# Substitutions in a minibinder against a YbjN domain-containing protein

An exposed β-strand offers a binder backbone hydrogen bonds, but the side chains around it have to be accommodated too. On the YbjN domain-containing protein from Corynebacterium phocae, these mix hydrocarbon with amides and acids, and a nearby tail carries lysines and tryptophans. The problem is to cover the nonpolar surface without burying polar groups that have no partner.

Target sequence: MEGNCMTVPEFFSIDRVAAYFDRQDYNYLTDNDGDIHINFDGISFLLLSTGQIREILAIRAQWDKKAPIEARGTLFEFINKWHSEKLFPKADLQVNDEGKLEVGCEVNTDLEHGVTDQQLELLVDCAITTSLSFFTELNNLDLPAPEEPKKSPWWR

Starting design, a 78-residue minibinder: MRELLMKAKTKRGHIVRLYRLGEDRFEVVLDGEVFRANAEELRRYFRSDDVAARLIEDYGFTPQLLQVILDFIFRKLR

Predicted structure:
Amino acid sequence: MEGNCMTVPEFFSIDRVAAYFDRQDYNYLTDNDGDIHINFDGISFLLLSTGQIREILAIRAQWDKKAPIEARGTLFEFINKWHSEKLFPKADLQVNDEGKLEVGCEVNTDLEHGVTDQQLELLVDCAITTSLSFFTELNNLDLPAPEEPKKSPWWR
Amino acid sequence: MRELLMKAKTKRGHIVRLYRLGEDRFEVVLDGEVFRANAEELRRYFRSDDVAARLIEDYGFTPQLLQVILDFIFRKLR
Repeated sequence: MEGNCMTVPEFFSIDRVAAYFDRQDYNYLTDNDGDIHINFDGISFLLLSTGQIREILAIRAQWDKKAPIEARGTLFEFINKWHSEKLFPKADLQVNDEGKLEVGCEVNTDLEHGVTDQQLELLVDCAITTSLSFFTELNNLDLPAPEEPKKSPWWR
Repeated sequence: MRELLMKAKTKRGHIVRLYRLGEDRFEVVLDGEVFRANAEELRRYFRSDDVAARLIEDYGFTPQLLQVILDFIFRKLR
């Protein structure tokens, strides 16, 4: 009798996310800390393991624009509404050293007890998709003219 | 000994690596081709339209991957 037709959770590592991206033929950068950098729809994502035993998959994204301080109230209201209505991502609003507003978001998942490849792929896809939706809705807000990112002009 | 700072793989399977050789001395390796530069030269290289076009056409870089590399170089090597 063939008794070993089970999928079992395996220990989480960030390398398994890179392997998933390899299987999807996605292009990404791995830095010296082992973190993964990847771009979807113009949004830069950082994927890493964190926590005391590297058990937490952290998927972070940063808005490619900055907003003037006058947008603070509107952004607070938008982010609060998002958190009240959506499960993902967790968003944040920070004032940088130039007095401009930066918006980021993240999805953190505790994988201390392991994860299957199928579950991991779904977690990553969900985090990317919901983060992109967040920035799409953010870009639809009627804000004072946001500061555009500095990028190479020919390939945008 | 050089310190690996980042690695990326293109859709055609070419691998680019960036190493630190010293305080303001770096090395880019792409398929065995070696380019050594300081931070300013790296930024100029990866911002060049001619270079970007060649990387996309000859090595299969995507615009998204080039943006990730450029952001890393500007943020890390500031």

Every structure and outcome here comes from a structure prediction model, and no binding was measured.

In the starting model, the binder's first strand pairs with the target, backbone to backbone, from Leu5 to target Asn32 and from Lys7 to target Thr30. Helix 3 lies across the target's Leu29, His37 and Asn39, while helices 2 and 3 meet the tail's Trp154 and Trp155. Each round builds on the best design so far and is compared with it.

## Round 1: Ile69Gln

Ile69Gln lowers predicted affinity. The isoleucine, in helix 3, only grazes target Leu29, yet with glutamine the model cannot place the binder reliably. A possible reason is that isoleucine supports the binder's own hydrophobic packing, where an amide would fit poorly. Ile69 stays.

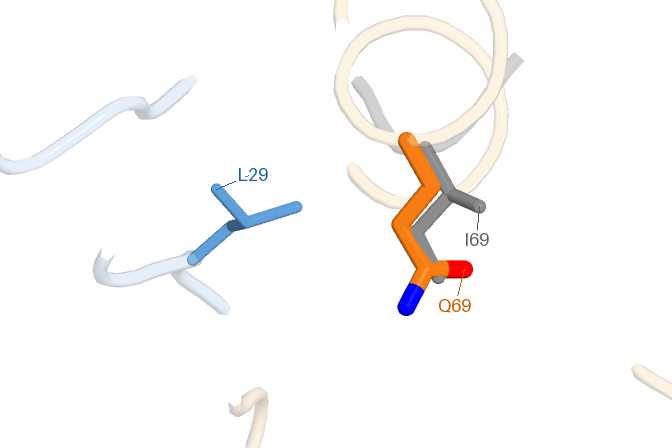
Ile69Gln near target Leu29, with the old side chain in gray, the new one in orange and target residues in blue. These views use one predicted model apiece and draw its polar contacts as dashes; a bond that most other predictions lack is treated as absent in the text.

## Round 2: Leu65Ala

With Leu65Ala, predicted affinity is lower. Leu65, in helix 3, rests against target Asn27 and Tyr28, and the alanine variant has no dependable docking geometry. A lone methyl group probably cannot fill the space that leucine occupies, so leucine is retained.

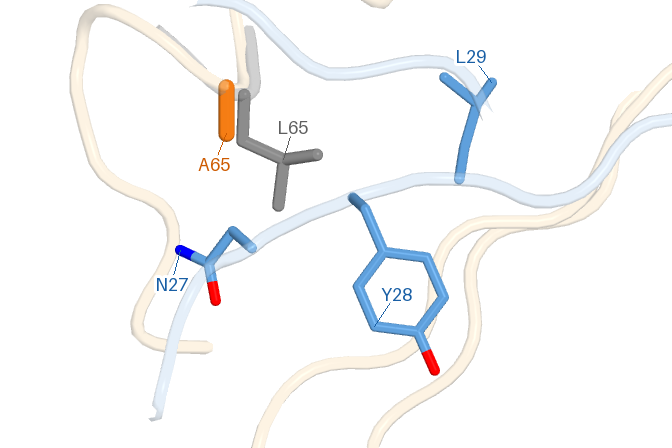
Leu65Ala beside target Asn27, Tyr28 and Leu29.

## Round 3: Asp49Glu

Asp49Glu increases predicted affinity. In helix 2, the aspartate lies against target Trp154, whereas the glutamate meets Pro153. The charge is unchanged, so the gain may come from the extra methylene, which adds reach and nonpolar surface beside the tail's rings. This becomes the best design so far.

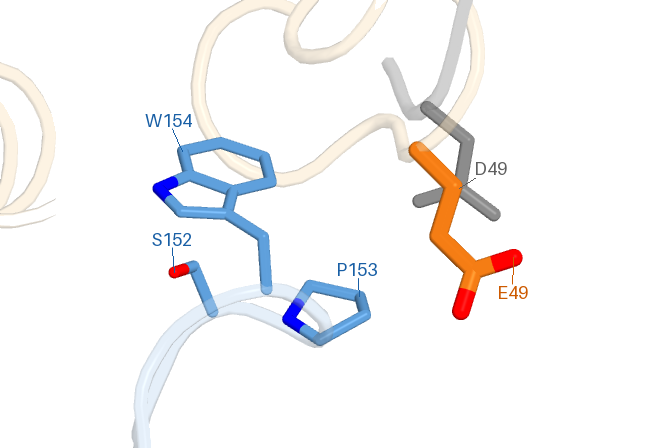
Asp49Glu with target Ser152, Pro153 and Trp154.

## Round 4: Met6Phe

Met6Phe leaves predicted affinity about the same. Methionine in strand 1 covers target Leu29, and phenylalanine does so while also reaching Asp31. Either hydrophobic side chain seems adequate, and the wider footprint brings no evident benefit. Met6 remains.

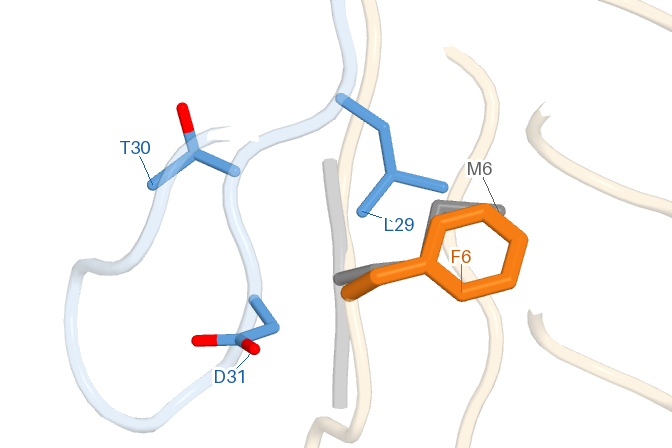
Met6Phe alongside target Leu29, Thr30 and Asp31.

## Round 5: Leu66Tyr

The Leu66Tyr variant underperforms in silico. Leu66 in helix 3, which now leans on target Trp154, gives way to a tyrosine that contacts Trp155 instead. Binder Gln67 loses Trp155, and binder Glu49 picks up Trp154. The larger ring appears to rearrange the tail into a less favorable fit, and the substitution is dropped.

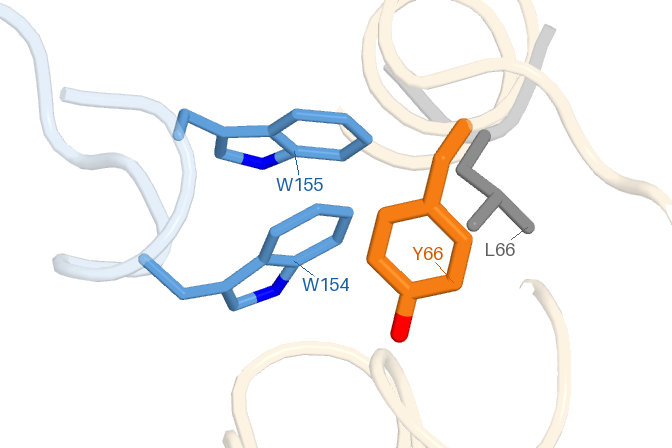
Leu66Tyr with target Trp154 and Trp155.

## Round 6: Phe46Met and Leu65Val

Together, Phe46Met and Leu65Val decrease predicted affinity sharply. Beforehand, Phe46 in helix 1 brushes target Trp154 and Leu65 sits against target Asn27 and Tyr28. Afterwards the binder's position is uncertain. Shortening residue 65 may cost packing, as in round 2, but the lost aromatic ring could matter too. Neither change is kept.

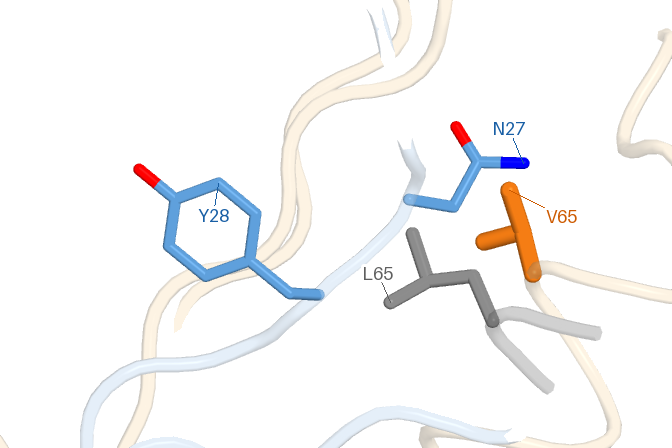
Leu65Val next to target Asn27 and Tyr28.

## Round 7: Lys11His

Predicted affinity is essentially unchanged by Lys11His. The lysine, in a binder loop, forms a salt bridge with target Asp25 and a hydrogen bond to its backbone. Histidine only skims Asp25 and Asn27. The lysine's bonds thus seem to be worth little, perhaps because water competes for them. Lys11 is carried on.

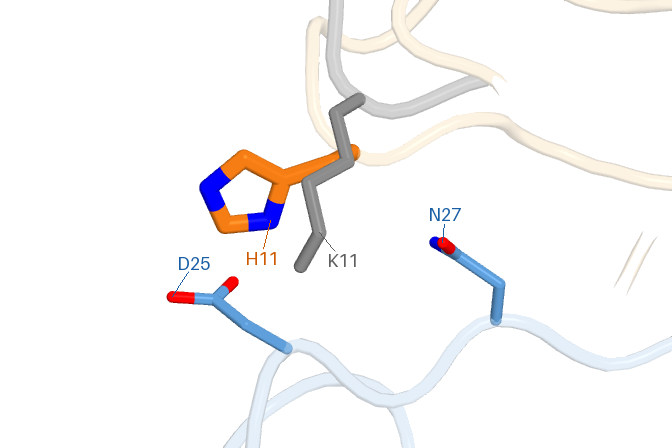
Lys11His near target Asp25 and Asn27.

## Round 8: Glu49Arg and Leu65Tyr

Predicted affinity is far lower with Glu49Arg and Leu65Tyr. The design had Glu49 against target Pro153 and Leu65 against target Asn27 and Tyr28, but the variant yields no trustworthy complex. Arginine brings positive charge toward a lysine-bearing tail, and tyrosine may be too bulky for a space that suits leucine. Their effects cannot be separated, and both are discarded.

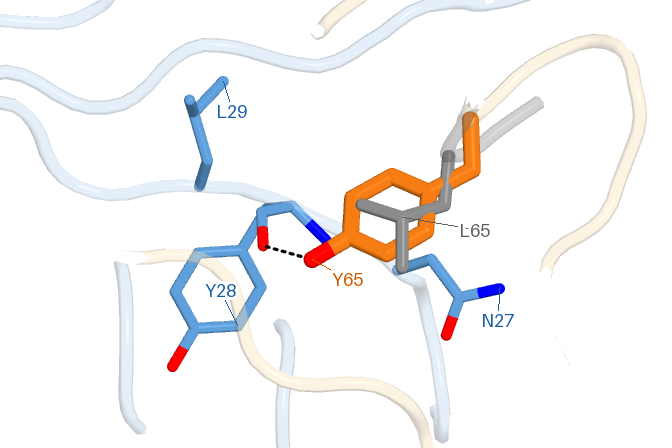
Leu65Tyr with target Asn27, Tyr28 and Leu29.

## Round 9: Gln67Leu

Gln67Leu outperforms the best design so far in silico. The glutamine in helix 3 lies against target Trp155, while the leucine makes only light contact with target Asn39. Around it, binder Leu70 and Asp71 gain contact with target Lys151, Asp71 gives up a hydrogen bond to target Ser44, and binder Glu49 moves from Pro153 to Trp154.

Leucine's own contact hardly explains the gain. A more hydrophobic helix face may let the tail settle differently. Leu67 is carried forward.

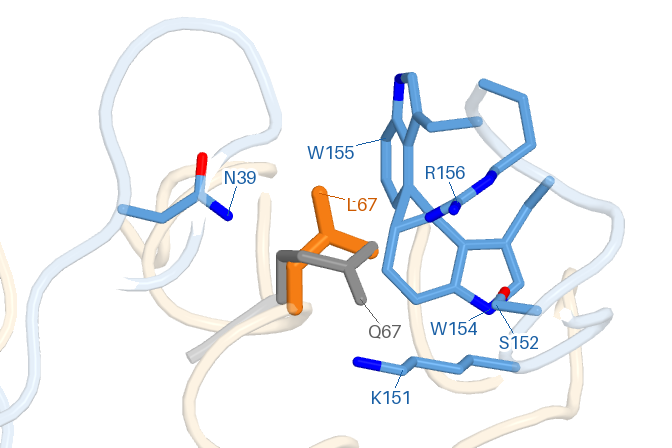
Gln67Leu among target Asn39, Lys151, Ser152, Trp154, Trp155 and Arg156.

## Round 10: Lys11Asn

Lys11Asn gives higher predicted affinity. The binder loop trades its bonds to target Asp25 for a hydrogen bond to target Asn27, and binder Thr62 also gains a hydrogen bond to Asn27. A short amide seems well matched to this neutral polar partner, which histidine only grazed. Asn11 joins the best design so far.

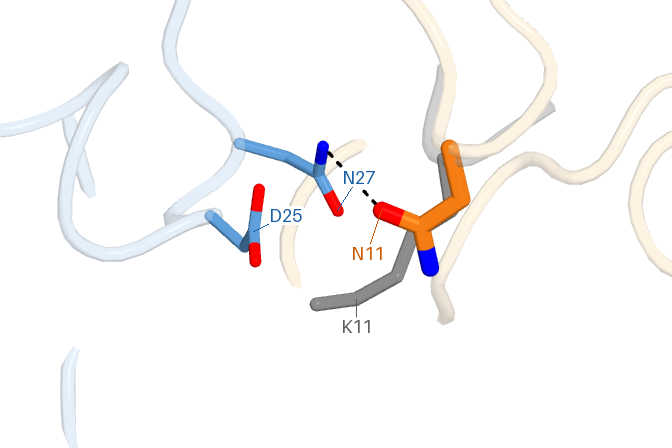
Lys11Asn beside target Asp25 and Asn27.

## Round 11: Asn38Ser

Asn38Ser makes no appreciable difference to predicted affinity. Neither side chain at this binder loop position keeps in touch with the target, so an exchange of small polar groups has little to act on. Asn38 stays.

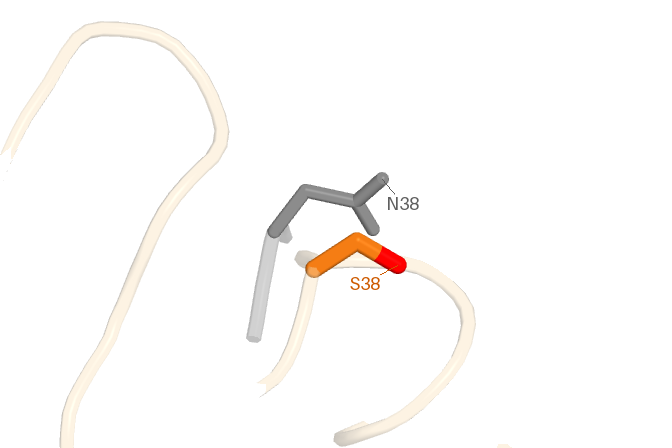
Asn38Ser, with no target residue close enough to draw.

## Round 12: Lys76Arg

With Lys76Arg, predicted affinity holds level. The lysine near the end of helix 3 just reaches target His37, whereas arginine forms a salt bridge with target Asp31. An ion pair at the interface's edge may barely repay the cost of shedding water. Lys76 is retained.

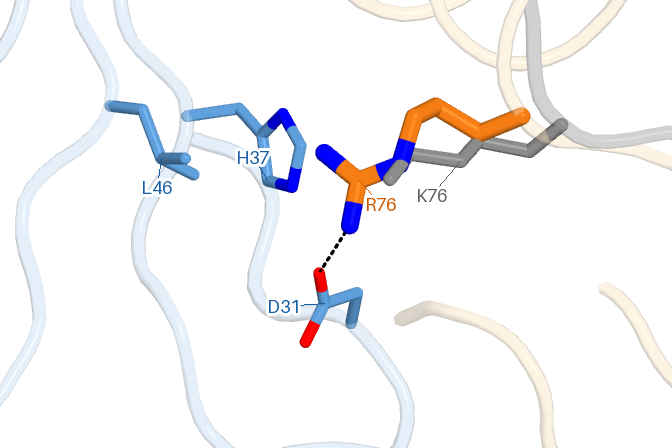
Lys76Arg with target Asp31, His37 and Leu46.

## Round 13: Ile69Tyr

Ile69Tyr causes a large decrease in predicted affinity. Isoleucine's glancing contact with target Leu29 is again replaced by an unresolved binding mode. Since both an amide and a large aromatic fare poorly, the position probably needs a compact aliphatic group, perhaps to seat helix 3 within the binder. Ile69 remains.

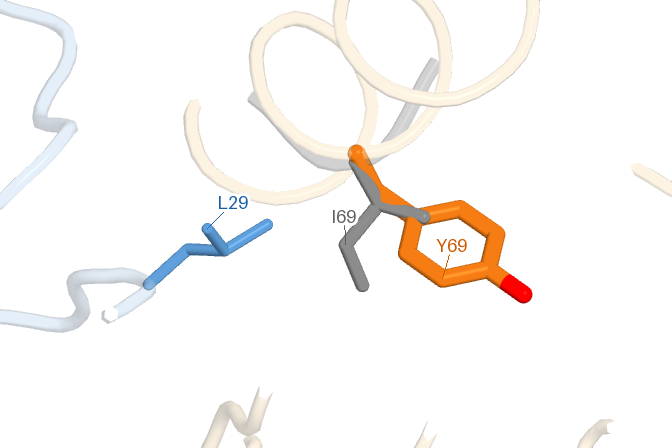
Ile69Tyr near target Leu29.

## Round 14: Leu67Phe and Asp71Ile

The combination of Leu67Phe and Asp71Ile underperforms by a wide margin in silico. In the best design so far, these helix 3 positions hold the tail, with Leu67 now against target Trp155 and Asp71 in a salt bridge with target Lys151. The variant cannot be docked with confidence. Crowding by phenylalanine, loss of the carboxylate, or both could be responsible, and neither substitution is adopted.

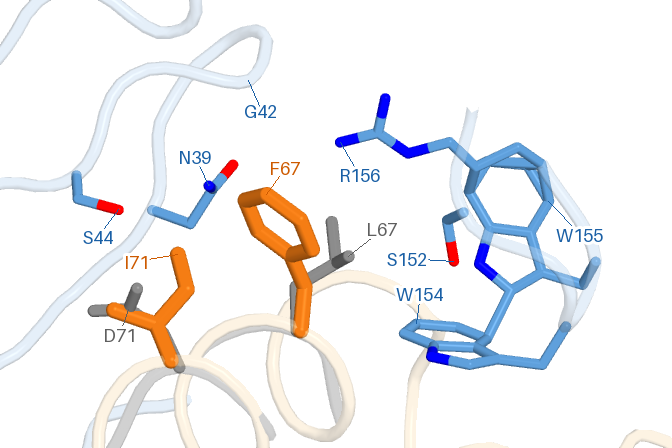
Leu67Phe and Asp71Ile among target Asn39, Gly42, Ser44, Ser152, Trp154, Trp155 and Arg156.

## Round 15: Arg75Glu and Lys76Phe

Arg75Glu with Lys76Phe lowers predicted affinity greatly. In helix 3, Arg75 sits near the like charge of target Lys151, and Lys76 lightly meets target His37. Glutamate might be expected to relieve the repulsion, yet the model finds no convincing arrangement for the pair. The contacts do not explain this or show which change is responsible. Both original residues stay.

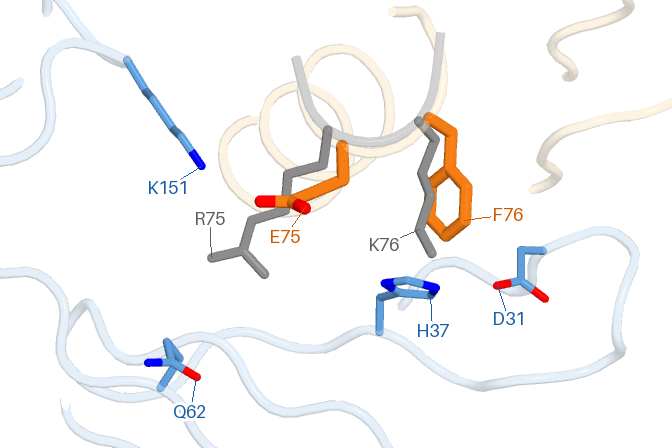
Arg75Glu and Lys76Phe, superimposed on the earlier design's pose, with target Asp31, His37, Gln62 and Lys151.

## Round 16: Ala39Arg

After Ala39Arg, predicted affinity is much as before. Neither residue at this helix 1 position makes lasting contact with the target, so the added charge probably faces solvent. Binder Lys76 settles against target His37, to no apparent advantage. Ala39 is kept.

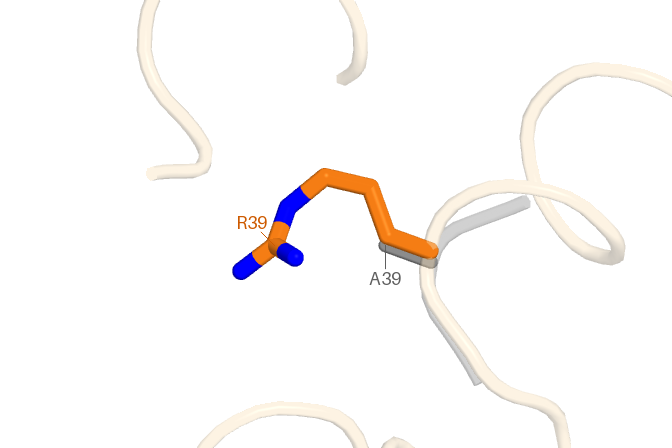
Ala39Arg, with no target residue near enough to show.

## Round 17: Leu4Phe and Val68Ala

Leu4Phe and Val68Ala together increase predicted affinity substantially. In strand 1, leucine's faint contact with target Asn32 becomes firmer with phenylalanine, while binder Glu3 loses its hydrogen bond to that residue. In helix 3, valine presses against target Leu29, His37, Ile38 and Asn39, all of which alanine touches only lightly. Binder Thr62 and Gln64 now nestle against target Asn27, and Gln64 hydrogen-bonds to its backbone.

The smaller residue may let the helix sit closer, and alanine also favors helical structure more than valine does. The phenyl ring may help by covering the Asn32 amide. Neither is tested alone, so the credit belongs to the pair, and both are kept.

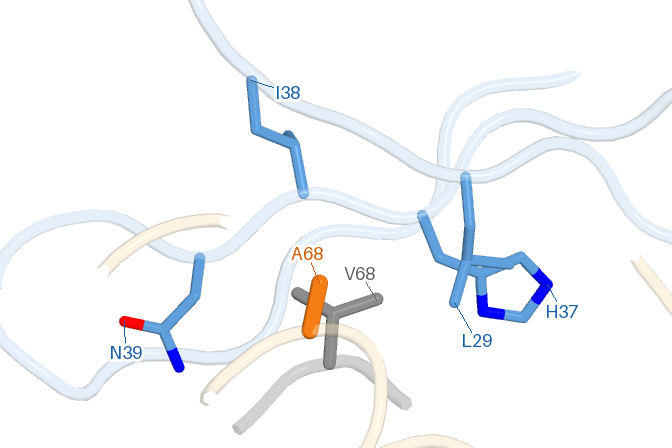
Val68Ala facing target Leu29, His37, Ile38 and Asn39.

## The final design

The best design overall carries Leu4Phe, Lys11Asn, Asp49Glu, Gln67Leu and Val68Ala. Its predicted affinity is far higher than that of the starting design, and its interface is modelled with confidence.

Final sequence: MREFLMKAKTNRGHIVRLYRLGEDRFEVVLDGEVFRANAEELRRYFRSEDVAARLIEDYGFTPQLLLAILDFIFRKLR

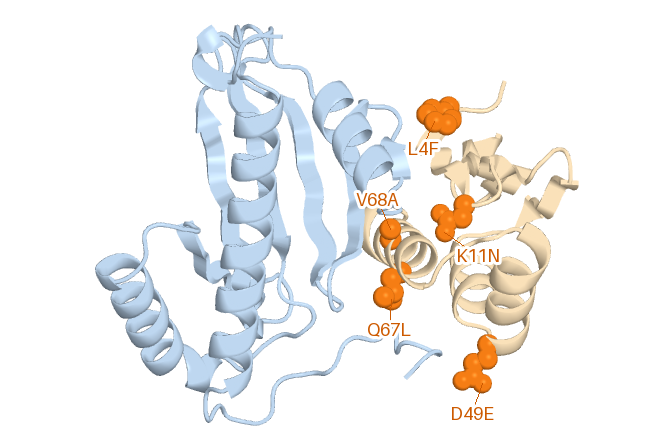
The final complex, with the target in pale blue, the binder in pale orange and the side chains that differ from the start as orange spheres.

## What this target wants from a binder

The predictions favor a binder that pairs its strand with target Thr30 and Asn32 through the backbone of positions 7 and 5, and covers target Leu29 with nonpolar groups: Met6 (or phenylalanine), Ala8 and Phe72. Along helix 3, they favor leucine at 65, against target Tyr28, and isoleucine at 69. A small alanine at 68 is favored in combination with phenylalanine at 4. Target Asn27 is best served by neutral hydrogen-bonding groups, here Asn11, Thr62 and Gln64.

At the target's tail, the models prefer glutamate at 49 and leucines at 66 and 67 to meet Trp154 and Trp155. Binder Asp71 bonds to both Lys151 and Asn39 of the target, although its contribution is not isolated.

The predictions argue against alanine at 65, glutamine or tyrosine at 69, and tyrosine at 66. Valine or tyrosine at 65, and the double changes at 67 and 71 and at 75 and 76, also fare badly, but only as parts of pairs. Salt bridges to target Asp25 or Asp31, and the changes tried away from the interface at binder positions 38 and 39, bring little predicted benefit.